The target was a bacterial protein containing a FAS1-like dehydratase domain.

Target sequence: MIDKNLIGYSFEPVQLAVEAGRLKFVAKALGLTDPVYIDAEKARAEGYSDLLAPPTFPFMLESDALDLEGLCDFFGQKVKHLLHAEQKFTYHQPICAGDQITFAKTILEIFEKKNGQLEFVVSDNTLTNQHDILCVESQTTYVFRNA

The site combined a strand, running from Leu82 to Tyr91 of the target, with neighbouring helices and loops around Leu30, Thr56 and Phe59. Design began from a 65-residue minibinder.

Starting binder: MSKKLKKALKALKKAAKEYGIKDASLSIDGNTMTISFEYDDDNPDVTYDGSELIMMIVDKNLPND

Modelled complex:
Amino acid sequence: MIDKNLIGYSFEPVQLAVEAGRLKFVAKALGLTDPVYIDAEKARAEGYSDLLAPPTFPFMLESDALDLEGLCDFFGQKVKHLLHAEQKFTYHQPICAGDQITFAKTILEIFEKKNGQLEFVVSDNTLTNQHDILCVESQTTYVFRNA
Amino acid sequence: MSKKLKKALKALKKAAKEYGIKDASLSIDGNTMTISFEYDDDNPDVTYDGSELIMMIVDKNLPND
């Protein structure tokens, strides 16, 4: 059983660079065709500061910030029992190549279903850029199967 | 539901079934996008989380639909 006293715990914030090469790799791997993801000059022509990160890239940054195995250990859980139940993103400002993102996670909820066979952890995350502007808020819900 | 949202949801559901995930949903409310996965309690072989599938949602205009 995950310790419910962890509700409200804030992890140490992590600083992450958004690298153009990584964004180009992601665009290629996902088959993205919009030039804003692969051509910095065309991205700037559309009003972005540089290559645009795709809308779900914040989850990749979350994975970079907190090692999944280490996160499971923090909860006293195993990666093999983990399922990703829900992912929510709230968008305020674009994230672009060259940004420095401060990623911060706080545990919002810990609850169970089916008499503890399913344990849920809901985390609230913020992605704030080098100008102290909130770019994306996200909410990640993991479920651990204990049977 | 917009044309772009319907296309994204169809692709997500198809990919989820290929991974043994029972169902997936995608919704947009204002500037918030929500992706949810439903797992089949009776399928013990489903060990994949939905994390990789989240990256398939890539259209820059979706949050504004």

In this design, the binder's second strand paired with the target strand through backbone hydrogen bonds, while its second helix lay against the adjacent surface. All structures and effects on binding described here were computed, and none was measured. Each mutant carried replacements in the binder and was compared with the template, the best design up to that point.

## Mutant 1

Replacing threonine 34 with glutamate, isoleucine 35 with glutamine and tyrosine 39 with leucine was predicted to be very harmful. No reliable pose emerged. The original residues had, respectively, packed against the target's Glu86, paired with its Gln87 and hydrogen-bonded to its His84 backbone. Charge repulsion from Glu86 or a disturbed strand may have contributed.

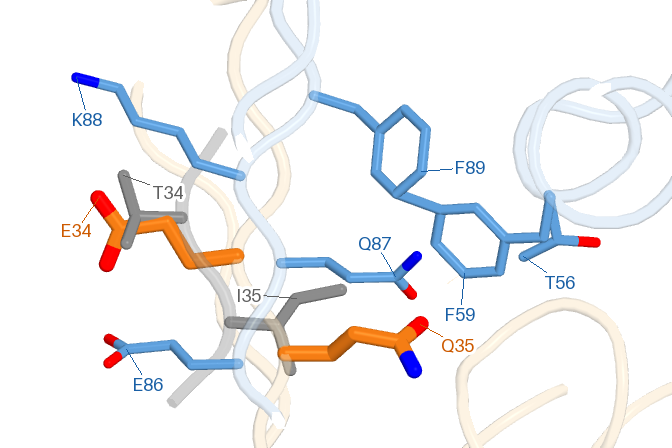
Isoleucine 35 to glutamine and threonine 34 to glutamate near target Glu86 and Gln87, with old side chains gray, new ones orange and target residues blue. Only one of the repeated predictions is pictured each time, with dashes for its possible hydrogen bonds; a bond that most other predictions lack is treated as absent in the text.

## Mutant 2

With isoleucine 57 changed to asparagine and aspartate 59 to tryptophan, the binder underperformed in silico. Tryptophan covered the target's Leu32, Tyr37, Pro54 and Pro55, a patch the aspartate had only grazed. Position 57, however, lost its backbone hydrogen bond to target Thr56, which may have outweighed the added packing.

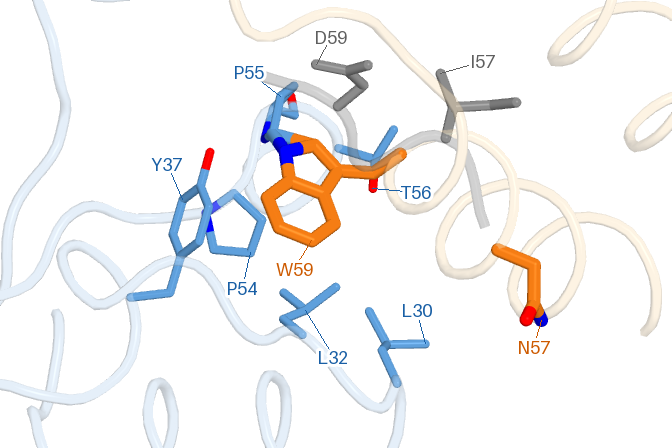
Aspartate 59 to tryptophan and isoleucine 57 to asparagine near target Tyr37, Pro55 and Thr56, with the old binder overlaid on the new pose.

## Mutant 3

Phenylalanine 37 to valine, tyrosine 39 to phenylalanine and tyrosine 48 to phenylalanine made the design less likely to bind, by the model. The pose shifted, and Phe48 reached the target's Phe59, Leu68 and Ala85. Position 39 exchanged its hydrogen bond to the target's His84 backbone for pairing with Leu83, and binder Asp41 lost its salt bridge to target Lys114.

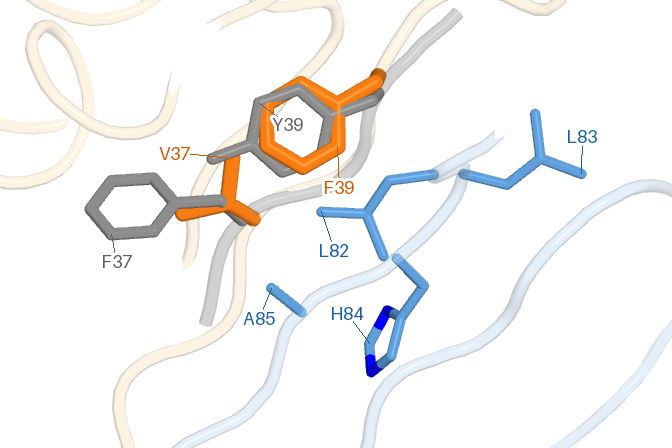
Tyrosine 39 to phenylalanine and phenylalanine 37 to valine beside target Leu82 to Ala85, with the old binder overlaid on the new pose.

## Mutant 4

The combination of threonine 32 to isoleucine, threonine 47 to aspartate and aspartate 49 to arginine outperformed the template in silico. Ile32 gave up a hydrogen bond to target Thr90 but packed against both it and Lys88. Positions 47 and 49 had lacked stable contacts; now Asp47 brushed the target's Leu82 and Leu83, and Arg49 met its Leu68. Between them, binder Tyr48 formed a backbone bond with target Leu82, plausibly extending the pairing. No single replacement could be credited, and all three entered the template.

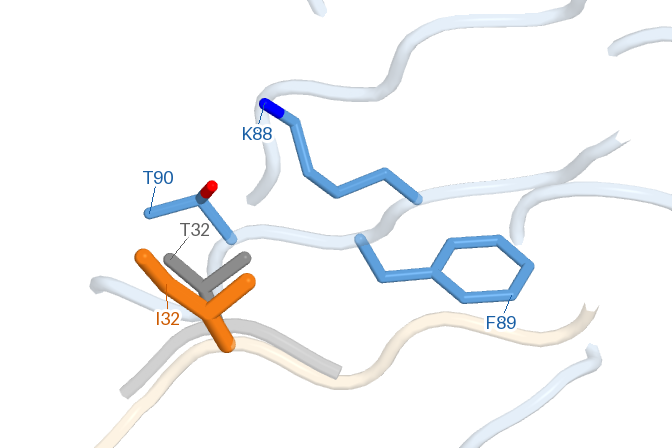
Threonine 32 to isoleucine beside target Lys88, Phe89 and Thr90.

## Mutant 5

Changing asparagine 31 to phenylalanine, asparagine 43 to aspartate and methionine 56 to asparagine was predicted to be harmful. Position 31 kept its backbone pairing with target Tyr91 but lost a second hydrogen bond there, which a phenyl ring cannot supply. Position 43 lost a faint contact with target Arg145, while position 56 still packed against the target's Leu30 and Met60.

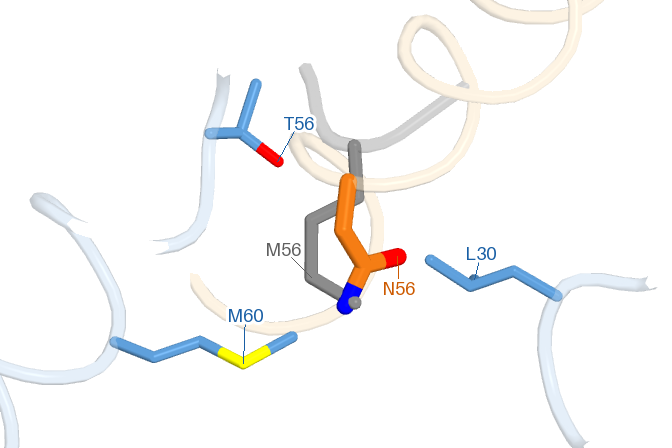
Methionine 56 to asparagine near target Leu30, Thr56 and Met60.

## Mutant 6

Asparagine 31 to arginine, isoleucine 35 to glutamine and aspartate 47 to lysine left the binder far less likely to bind, by the model. Again no dependable pose was found. The glutamine, shared with mutant 1, was the common suspect: β-branched isoleucine favours strands, and may have supported the pairing with target Gln87.

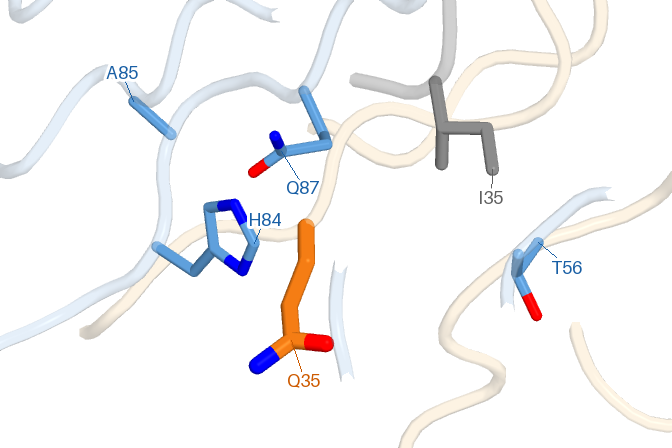
Isoleucine 35 to glutamine near target Thr56 and Gln87, with the mutant overlaid on the earlier pose.

## Mutant 7

A mutant with isoleucine 32 and aspartate 47 both changed to phenylalanine underperformed badly in silico. Phe32 retained the contacts with target Lys88 and Thr90, and Phe47 reached target Lys80. However, the pose moved and binder Tyr48 left the target's Phe59 and His84, suggesting that the added bulk unseated the binder.

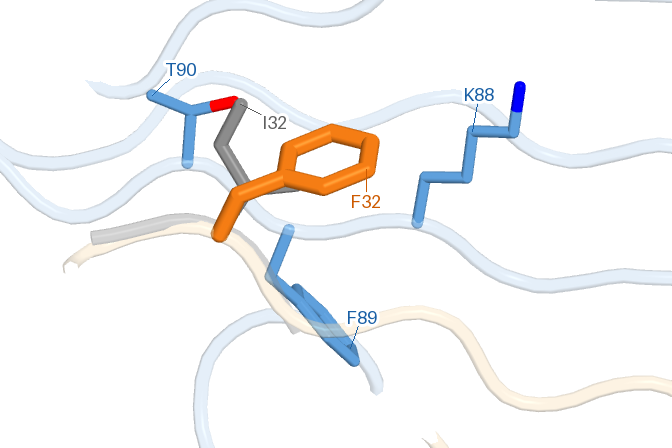
Isoleucine 32 to phenylalanine beside target Lys88, Phe89 and Thr90.

## Mutant 8

Threonine 34 to aspartate, together with aspartate 59 to lysine, was predicted to be strongly harmful. The new aspartate placed a negative charge near target Glu86. In the template, binder Asp59 had come to hydrogen-bond with both the backbone and side chain of target Thr56; lysine made no lasting contact, and the pose shifted. Either change could have been responsible.

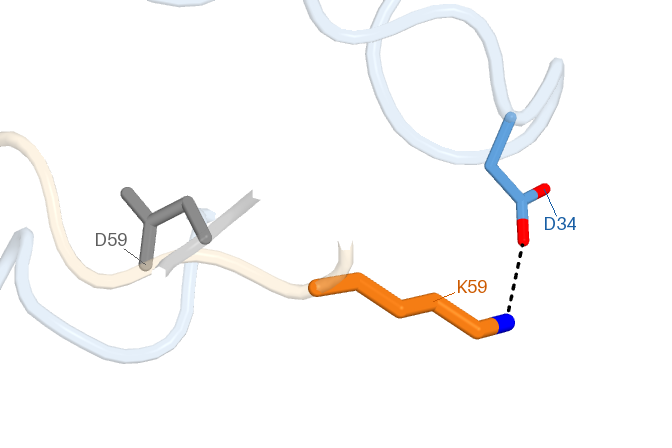
Aspartate 59 to lysine, shown with target Asp34 and the old binder overlaid on the new pose.

## Mutant 9

After methionine 56 was changed to glutamate and proline 63 to leucine, the design was more likely to bind, by the model. Proline had hardly reached target Tyr37, whereas leucine packed against the target's Leu32, Tyr37, Pro54 and Pro55. Glu56 only skimmed the target's Leu30 and Met60, where methionine had packed. Covering the nonpolar patch was the likelier benefit, although leucine was not tested alone. Both replacements were carried forward.

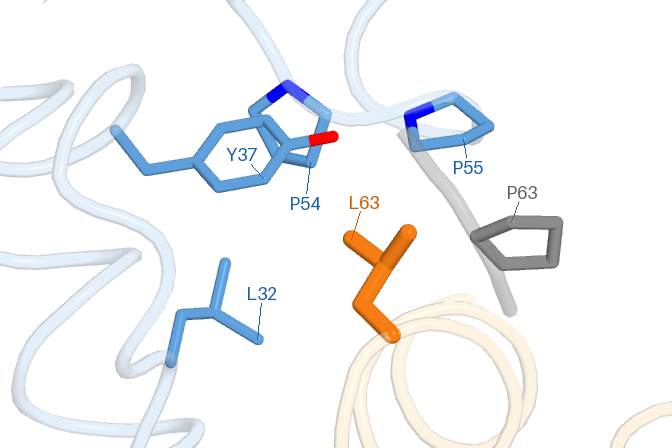
Proline 63 to leucine against target Leu32, Tyr37, Pro54 and Pro55.

## Mutant 10

Methionine 55 to serine with asparagine 64 to alanine underperformed in silico. Of methionine's target partners, Thr56, Phe59 and Gln87, the short serine kept only Phe59. Alanine lost the hydrogen bonds that asparagine had made to the backbone of target Leu30 and Gly31. Both losses probably loosened the helix's hold.

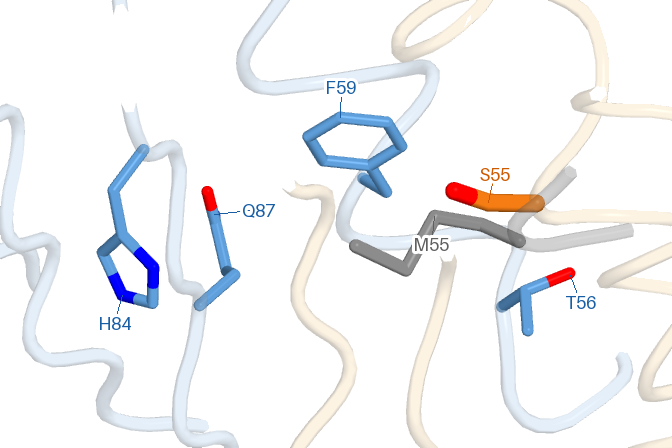
Methionine 55 to serine near target Thr56, Phe59 and Gln87.

## Mutant 11

The model made binding much less likely for asparagine 31 to leucine, aspartate 59 to phenylalanine and asparagine 64 to isoleucine. These nonpolar side chains kept some contact, but hydrogen bonds to the target's Tyr91, Thr56, Leu30 and Gly31 disappeared. Packing apparently could not compensate for leaving those polar groups without their partners.

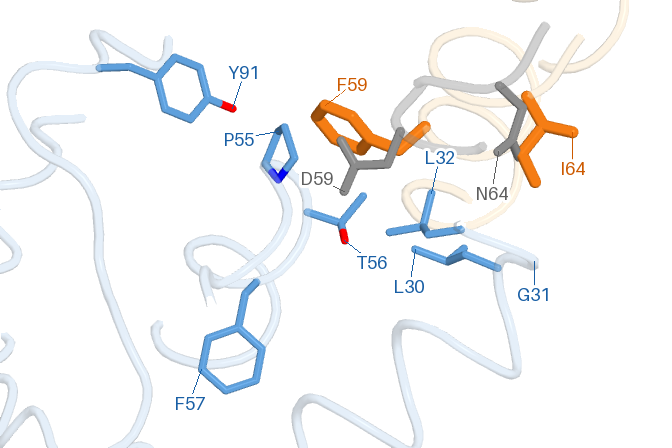
Aspartate 59 to phenylalanine and asparagine 64 to isoleucine near target Leu30, Gly31, Pro55 and Thr56.

## Mutant 12

Isoleucine 32 to threonine, aspartate 47 to glutamate and asparagine 64 to histidine were together predicted to be harmless, with no clear gain. Threonine restored the hydrogen bond to target Thr90, while glutamate lost the packing against target Lys80. Histidine preserved the bonds to the target's Leu30 and Gly31 backbone, suggesting that another donor could serve there. The template was retained.

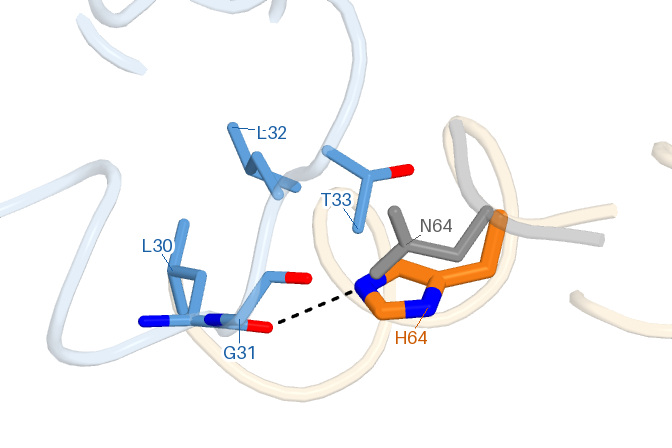
Asparagine 64 to histidine beside target Leu30 to Thr33.

## Mutant 13

With isoleucine 32 replaced by serine, methionine 33 by valine and aspartate 59 by phenylalanine, the binder underperformed severely in silico. Serine hydrogen-bonded to target Thr90 but lost isoleucine's packing. Valine kept the strand pairing without methionine's side-chain contacts to target Phe89 and Tyr91, and phenylalanine again removed the hydrogen bonds to target Thr56.

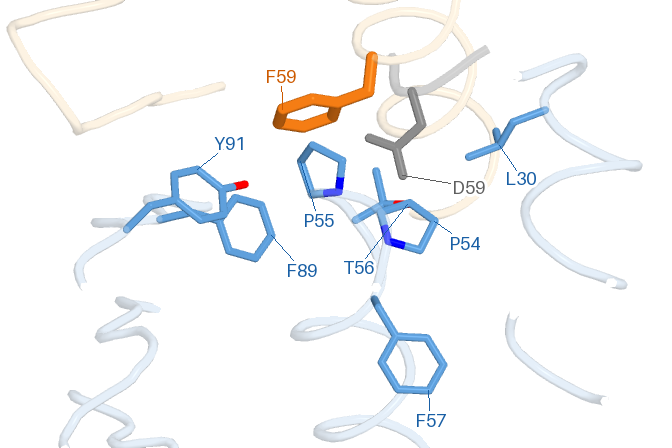
Aspartate 59 to phenylalanine near target Pro55, Thr56 and Phe89.

## Mutant 14

Serine 36 to asparagine, phenylalanine 37 to tyrosine and tyrosine 39 to tryptophan were predicted to be very harmful in combination. Tryptophan spread across target Leu82 to Ala85 but lost tyrosine's bond to the His84 backbone. Asn36 hydrogen-bonded to target His84 in place of Glu86, and binder Asp41 switched its salt bridge from target Lys114 to Arg145. These exchanges did not readily explain so large a decline.

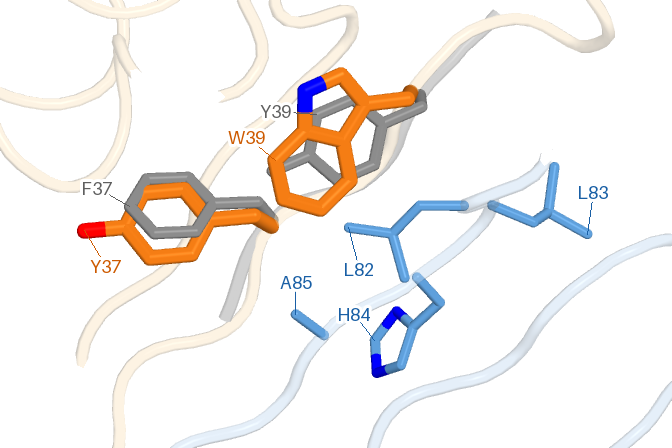
Tyrosine 39 to tryptophan and phenylalanine 37 to tyrosine beside target Leu82 to Ala85, with the old binder overlaid on the new pose.

## Mutant 15

A binder carrying methionine 33 to histidine, arginine 49 to glutamine and glutamate 56 to aspartate was less likely to bind, by the model. Histidine still packed against target Tyr91 but not Phe89, perhaps fitting less well than flexible methionine. Glutamine lost arginine's contact with target Val79, and Asp56 settled against target Leu30.

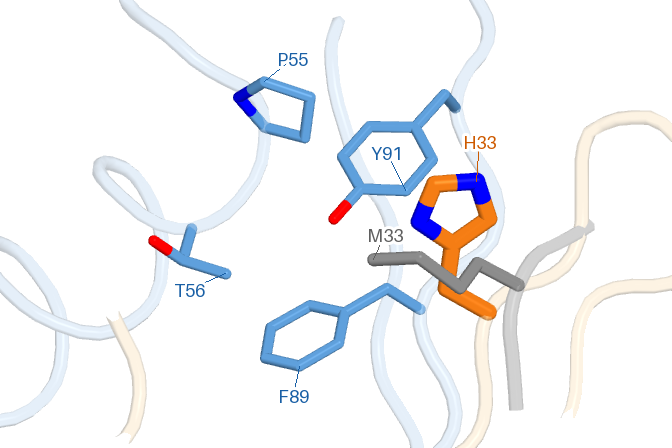
Methionine 33 to histidine near target Phe89 and Tyr91.

## Mutant 16

Asparagine 31 to lysine, arginine 49 to methionine and asparagine 64 to leucine underperformed in silico. Lysine packed against target Tyr91 but kept only the backbone pairing from asparagine's bonds. Methionine left target Val79, and leucine could not hydrogen-bond to the target's Leu30 and Gly31. Lost polar contacts were again a plausible cause.

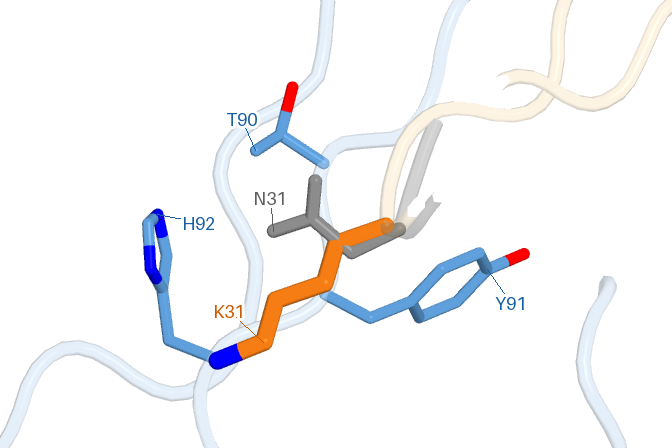
Asparagine 31 to lysine beside target Thr90, Tyr91 and His92.

## Mutant 17

Changing isoleucine 35 to methionine, aspartate 47 to alanine and asparagine 64 to tyrosine was predicted to be highly harmful. Met35 still paired with target Gln87, and Ala47 still touched target Lys80, but Tyr64 found no stable partner. The pose shifted and binder Tyr48 lost its packing against target Phe59 and Leu82, possibly because the strand and helix were both less well anchored.

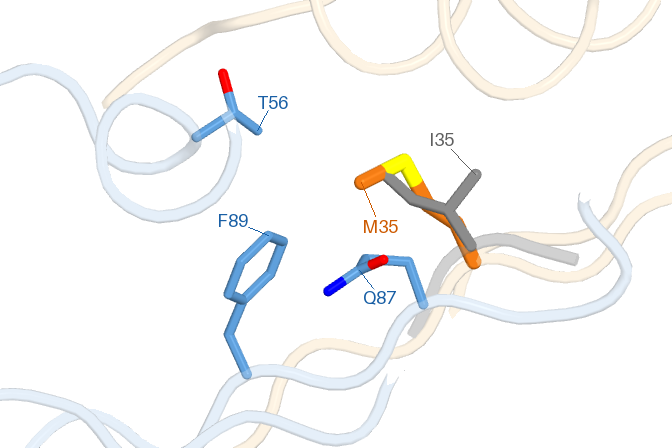
Isoleucine 35 to methionine near target Thr56, Gln87 and Phe89.

## The resulting design

Mutant 9 was the best design overall. It carried threonine 32 to isoleucine, threonine 47 to aspartate, aspartate 49 to arginine, methionine 56 to glutamate and proline 63 to leucine. It far outperformed the starting binder in silico, and its interface was predicted with confidence.

Final binder: MSKKLKKALKALKKAAKEYGIKDASLSIDGNIMTISFEYDDDNPDVDYRGSELIMEIVDKNLLND

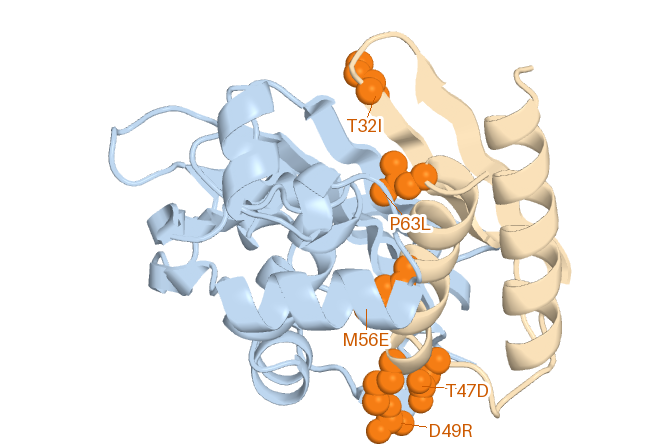
The final complex, with the target pale blue, the binder pale orange and side chains that differ from the start as orange spheres.

Because replacements were always tested in groups, preferences at individual positions remained inferences. The predictions favoured a binder strand paired with the target's Ala85, Gln87, Phe89 and Tyr91. Along it, they favoured asparagine at binder position 31, isoleucine or threonine at 32, methionine at 33 and isoleucine at 35, followed by tyrosine at 39 to bond with the target's His84 backbone.

On the binder helix, Tyr48 and Met55 supplied bulky packing around target Phe59, and leucine at 63 covered the target's Leu32, Tyr37, Pro54 and Pro55. The favoured polar anchors were aspartate at 59, bonded to target Thr56, and a donor such as asparagine or histidine at 64, bonded to the target's Leu30 and Gly31 backbone. The predictions argued against acidic residues at binder position 34 beside target Glu86, against replacing binder Ile35, and against trading these hydrogen bonds for hydrophobic bulk.